# Designing a minibinder against an RNA pyrophosphohydrolase

The starting design is a helical minibinder of 87 residues, set against an RNA pyrophosphohydrolase from Alphaproteobacteria.

Target: MLHLIPRPLHRMALRWAHALRHRWRRFVRVRLAGVSVIVTDLEGRLLLVRHSYGPGGWALPGGGMGRGEDALDAARREVLEEVGCLLESVRTLESIEEVISGSPHTAWLVTGVTQDHPRPDKREVIEARFFPMHSLPEPLTPLTRKRVDVWRRFLG

Starting binder: SDDDDEEEFFELMEMLMMMDPKYAANAPSLKKATKKFMDNIKNGKFKSPKEAEAYLKKNYPLLYAFFKKYSVDMDNFYSWVKQLSKQ

The binder's first helix lays F9, L12, M15, L16 and M19 along a target helix bearing L20, W24 and F27, while binder D2, D5 and E8 pair with target arginines. Further on, binder D73, N76 and W80 meet the surface around target L32 and T106.

All structures and effects on binding here are computed, not measured. Each variant is compared with the reference, the best design so far.

## 1. F9→M + N76→K

With F9→M + N76→K, the binder is predicted to bind far less avidly. In the reference, F9 rests against target W24 and F27, and N76 hydrogen-bonds to the target backbone at L32, G34 and T106. The variant has no reliable placement, so either swap could be responsible.

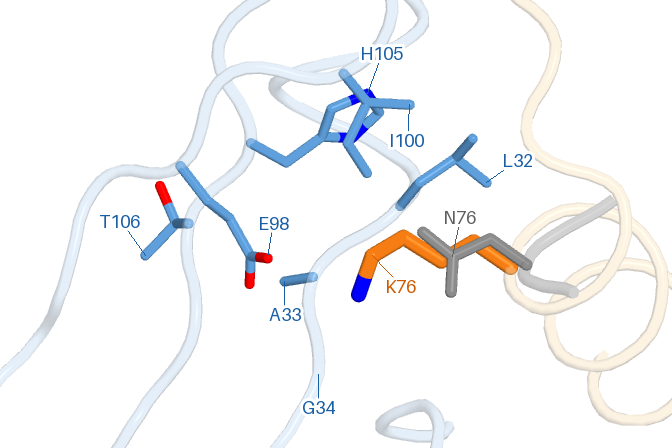
N76→K near target L32, G34 and T106, with the old side chain gray, the new one orange and target residues blue. These views use one predicted model apiece and draw its polar contacts as dashes; only those that persist from model to model count as bonds in the text.

## 2. D5→E + F9→V

Once D5→E + F9→V is in the sequence, predicted affinity is much lower, and the pose is uncertain. Glutamate keeps the charge that pairs D5 with target R31, but valine is probably too short to cover target W24 and F27 as F9 does.

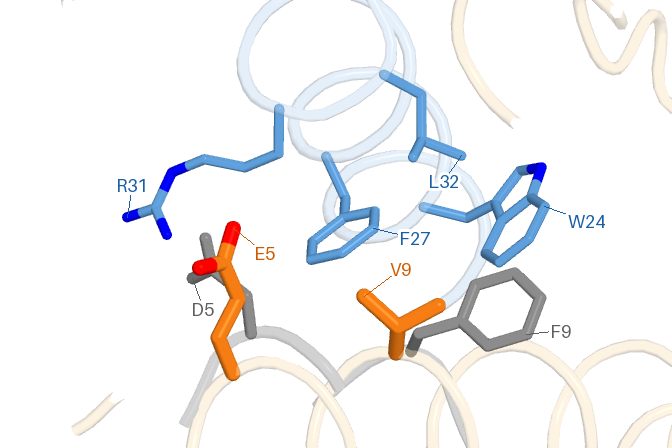
D5→E and F9→V overlaid on the reference pose, near target W24, F27 and R31.

## 3. E6→F + N76→R

E6→F + N76→R appears to improve predicted binding. E6 has no lasting contact, whereas F6 lies against target R67. R76 retains the hydrogen bonds to the target backbone at L32 and T106, gives up the one at G34, and adds packing on H105 and a salt bridge with E98. Arginine's reach and charge plausibly suit this site, although the pose also shifts and neither swap is isolated. This variant becomes the reference.

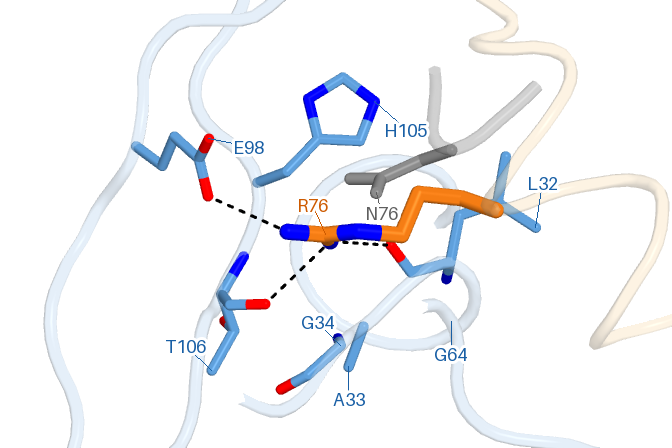
N76→R among target L32, E98, H105 and T106.

## 4. F9→I + R76→H

The F9→I + R76→H variant is expected to lose much of its affinity, and no convincing complex emerges. Isoleucine lacks the flat ring that meets target W24 and F27. Histidine, shorter than arginine and mostly neutral, is unlikely to sustain the salt bridge with target E98.

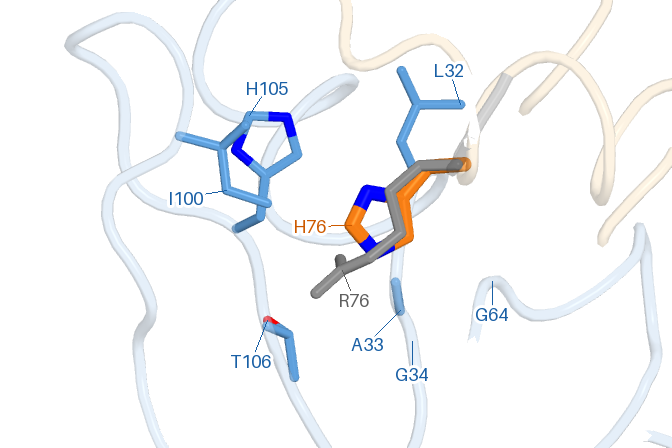
R76→H overlaid on the reference pose, near target L32, H105 and T106.

## 5. S71→Q + L84→E

With S71→Q + L84→E, the modelled binder may well bind more avidly. S71 hydrogen-bonds to target S101 and H105. The longer Q71 instead bonds to target R25, G102 and S103, while binder D73 takes over S101 and H105. Meanwhile, E84 only grazes target R67, which L84 packs against. The richer polar network is a plausible explanation, and both swaps enter the reference.

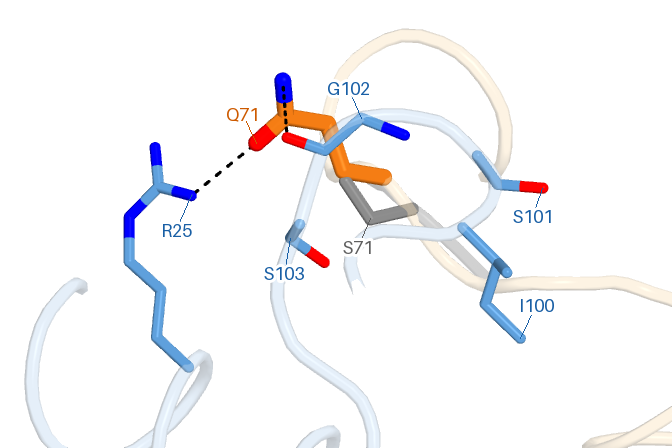
S71→Q beside target R25, S101, G102 and S103.

## 6. M19→E + K82→P

Once M19→E + K82→P is introduced, computed affinity falls steeply. M19 covers target A17 and L20, and E19 trades that nonpolar packing for a salt bridge with R21. K82 only brushes target R67, but proline, which makes no steady contact, could distort the binder's fifth helix. Binder Q71 also loses its hold on target G102. The reference stands.

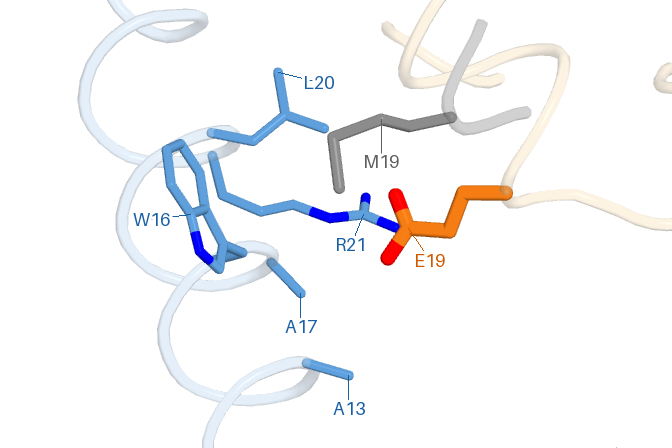
M19→E near target A17, L20 and R21.

## 7. S48→Y + D73→T

S48→Y + D73→T appears to impair predicted binding severely. Y48 packs against target R123 and E124, which serine hardly reaches. T73, however, only skims target I100 and S103, losing D73's hydrogen bonds to S101 and H105. Binder K47 also comes close to the like charge of target R123. These costs may outweigh the added packing.

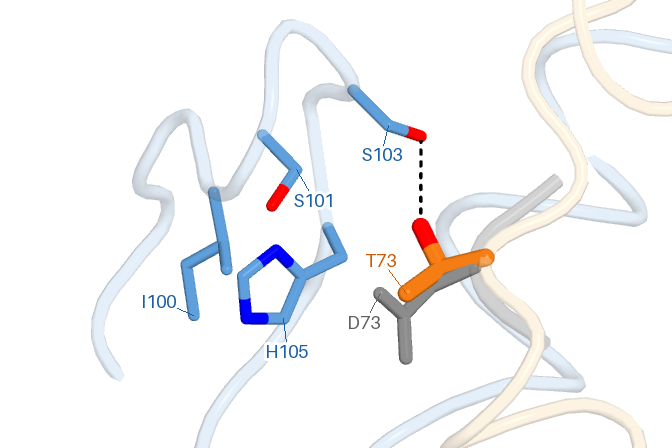
D73→T near target I100, S101, S103 and H105.

## 8. L12→F + F66→Y

The L12→F + F66→Y variant is predicted to lose affinity sharply, with no dependable pose. L12 fits among target R23, W24 and F27, and F66 also touches W24. A larger ring or an added hydroxyl might crowd this patch, even though both swaps look conservative.

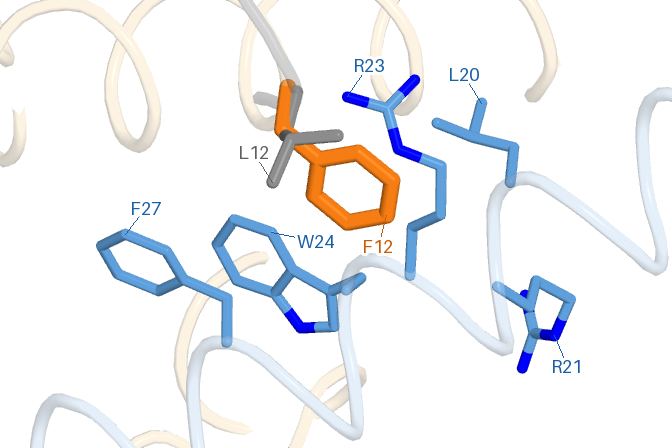
L12→F overlaid on the reference pose, near target R23, W24 and F27.

## 9. K47→F + Q83→L

With K47→F + Q83→L, the binder is expected to bind much as before. F47 loses K47's backbone hydrogen bond to target R123. L83 leaves target G66 but keeps the packing on R77 and the backbone bond to R67, which needs no particular side chain. Binder E84 gains a salt bridge with target R67, perhaps offsetting the losses. Neither swap is carried forward.

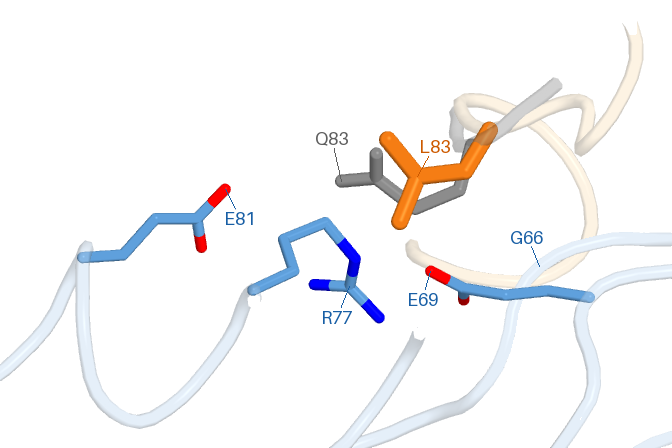
Q83→L near target G66 and R77.

## 10. E8→H + E84→R

Once E8→H + E84→R is present, predicted affinity is far lower, and the binder cannot be placed with confidence. The swaps remove the acid that pairs with target R31 and put a positive charge near target R67. Both plausibly work against an arginine-rich surface.

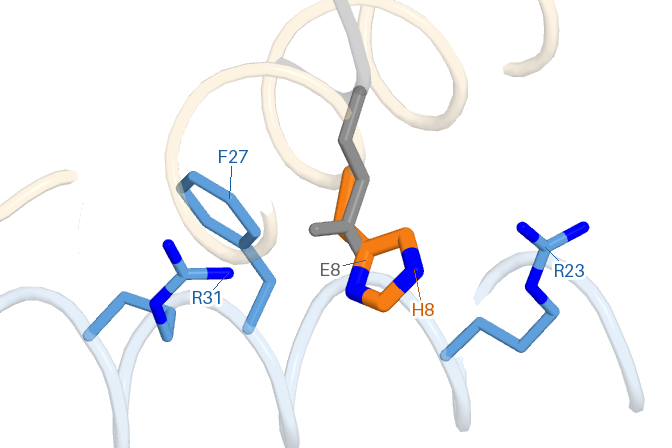
E8→H overlaid on the reference pose, near target R23, F27 and R31.

## 11. Y70→Q + W80→F

Y70→Q + W80→F appears to weaken modelled binding greatly, leaving the pose unresolved. Y70 packs on target W24, while W80 spans target F27, L32 and R67. Removing one ring and shrinking the other probably costs packing at both sites.

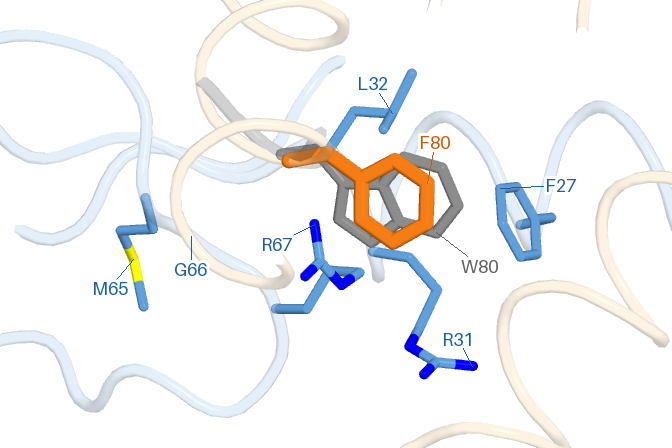
W80→F overlaid on the reference pose, near target F27, L32 and R67.

## 12. D2→Q + V81→D

The D2→Q + V81→D variant suffers a large predicted loss of affinity and has no trustworthy pose. Neutral glutamine cannot reproduce D2's salt bridge with target R67. V81 bonds to R67 through its backbone, so aspartate might act indirectly, by unsettling the binder's helix.

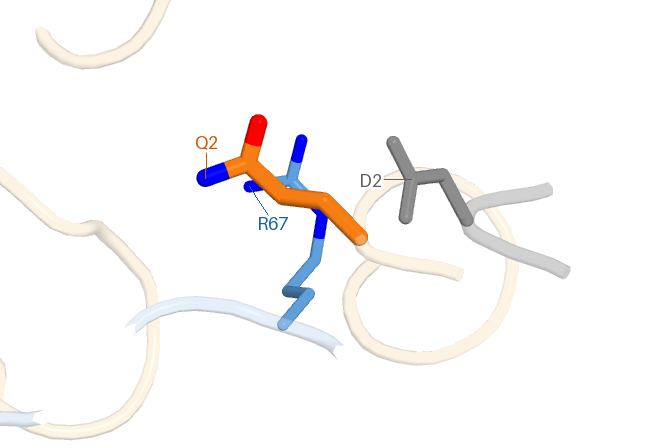
D2→Q overlaid on the reference pose, beside target R67.

## 13. F6→Y + R76→E

With F6→Y + R76→E, the binder is predicted to hold the target far more weakly, and its position is in doubt. Tyrosine preserves the ring that meets target R67. The charge reversal at binder position 76 is the likelier culprit, since it would turn attraction to target E98 into repulsion.

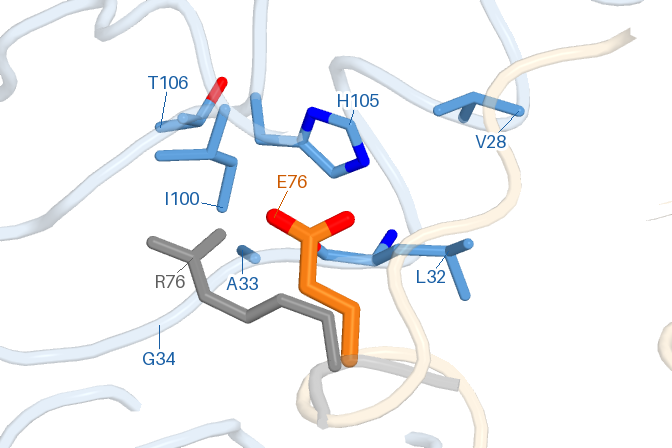
R76→E overlaid on the reference pose, near target L32, I100, H105 and T106.

## 14. M15→A + E84→D

Once M15→A + E84→D is in place, computed affinity is essentially unchanged. A15 still touches target L20, suggesting that methionine's length is dispensable here. D84 forms a salt bridge with target R67, which E84 scarcely contacts, yet the pair brings no net gain. The reference stays.

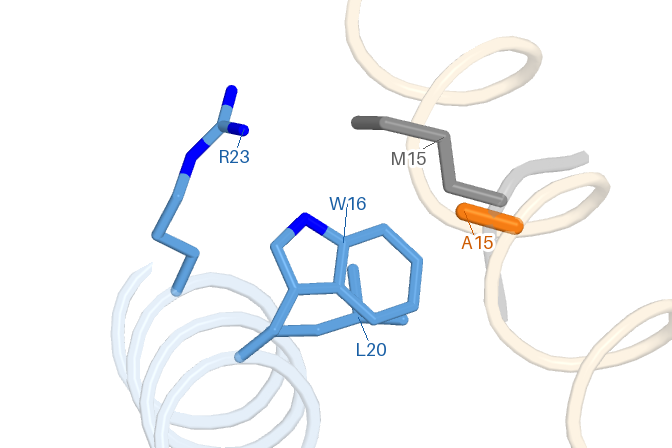
M15→A near target W16, L20 and R23.

## 15. M15→S + Q71→L

M15→S + Q71→L appears to impair predicted binding. S15 keeps the contact with target L20. L71 preserves the packing on target G102 and S103 and the backbone bond to S103, but lacks the amide that bonds to R25 and G102. Binder D73 also loses its bond to target H105. The thinner polar network may explain the decline, though serine could contribute.

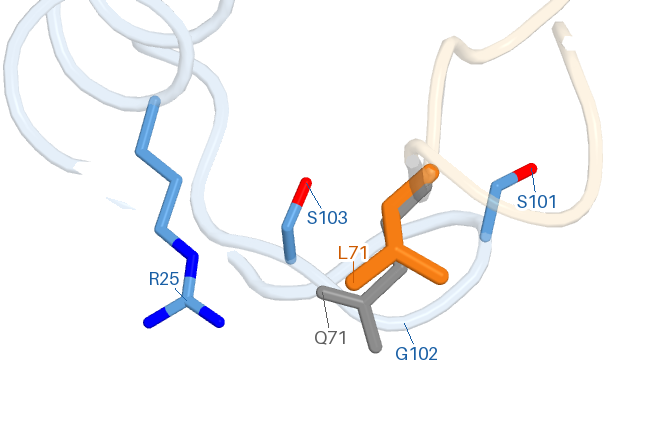
Q71→L beside target R25, G102 and S103.

## 16. D5→Y + Q83→L

The D5→Y + Q83→L variant is expected to lose affinity heavily. Y5 packs on and hydrogen-bonds to target R31, but the salt bridge is gone. L83 adds packing on target M65, while binder positions 80, 81 and 83 all lose their backbone bonds to R67. Since Q83→L is tolerated in variant 9, suspicion falls on D5→Y or the combination.

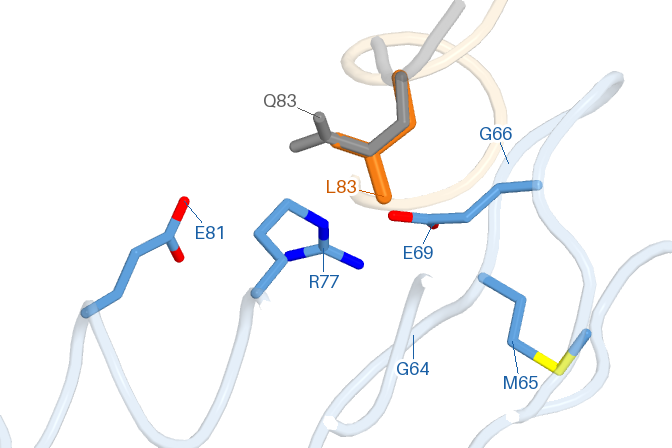
Q83→L near target M65, G66 and R77.

## 17. R76→L + W80→F

With R76→L + W80→F, predicted binding is far weaker, and no credible pose is found. Leucine can neither pair with target E98 nor donate side-chain hydrogen bonds to the backbone at L32 and T106. Phenylalanine offers less surface than tryptophan to target F27, L32 and R67.

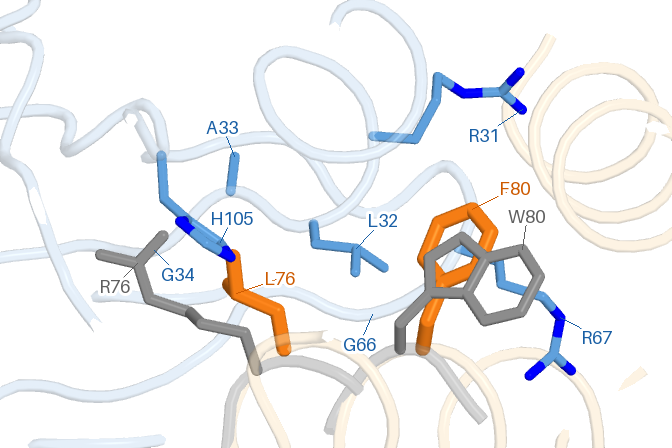
R76→L and W80→F overlaid on the reference pose, near target L32, R67 and H105.

## The resulting design

The best design overall is variant 5, which carries E6→F + S71→Q + N76→R + L84→E. It is predicted to bind better than the start, with a confidently modelled interface.

Final binder: SDDDDFEEFFELMEMLMMMDPKYAANAPSLKKATKKFMDNIKNGKFKSPKEAEAYLKKNYPLLYAFFKKYQVDMDRFYSWVKQESKQ

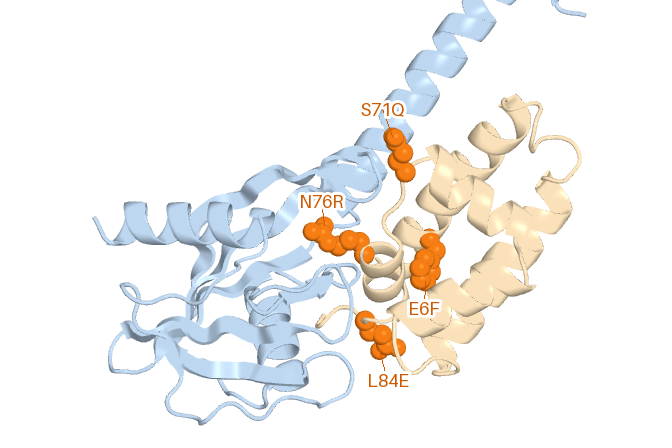
The final complex, with the target pale blue, the binder pale orange and the side chains that differ from the start as orange spheres.

## What this target wants

Because the swaps come in pairs, preferences at single positions remain inferences. The predictions favor nonpolar cover for target L20, W24 and F27, supplied by binder F9, L12, L16, M19, F66, Y70 and W80. They also favor acids at binder positions 2, 5 and 8, facing target R67 and R31, with F6 resting on R67.

Along the target's stretch from E98 to T106, the favored side chains are polar: glutamine at binder position 71, aspartate at 73, and arginine at 76 to reach both E98 and the backbone. Binder positions 15, 47, 83 and 84 allow some variation.

The predictions argue against shrinking the aromatics at binder positions 9, 70 and 80, crowding target W24, stripping the first helix of its acids, or replacing R76. They also caution against trading M19's nonpolar packing for a charge and placing proline in the fifth helix.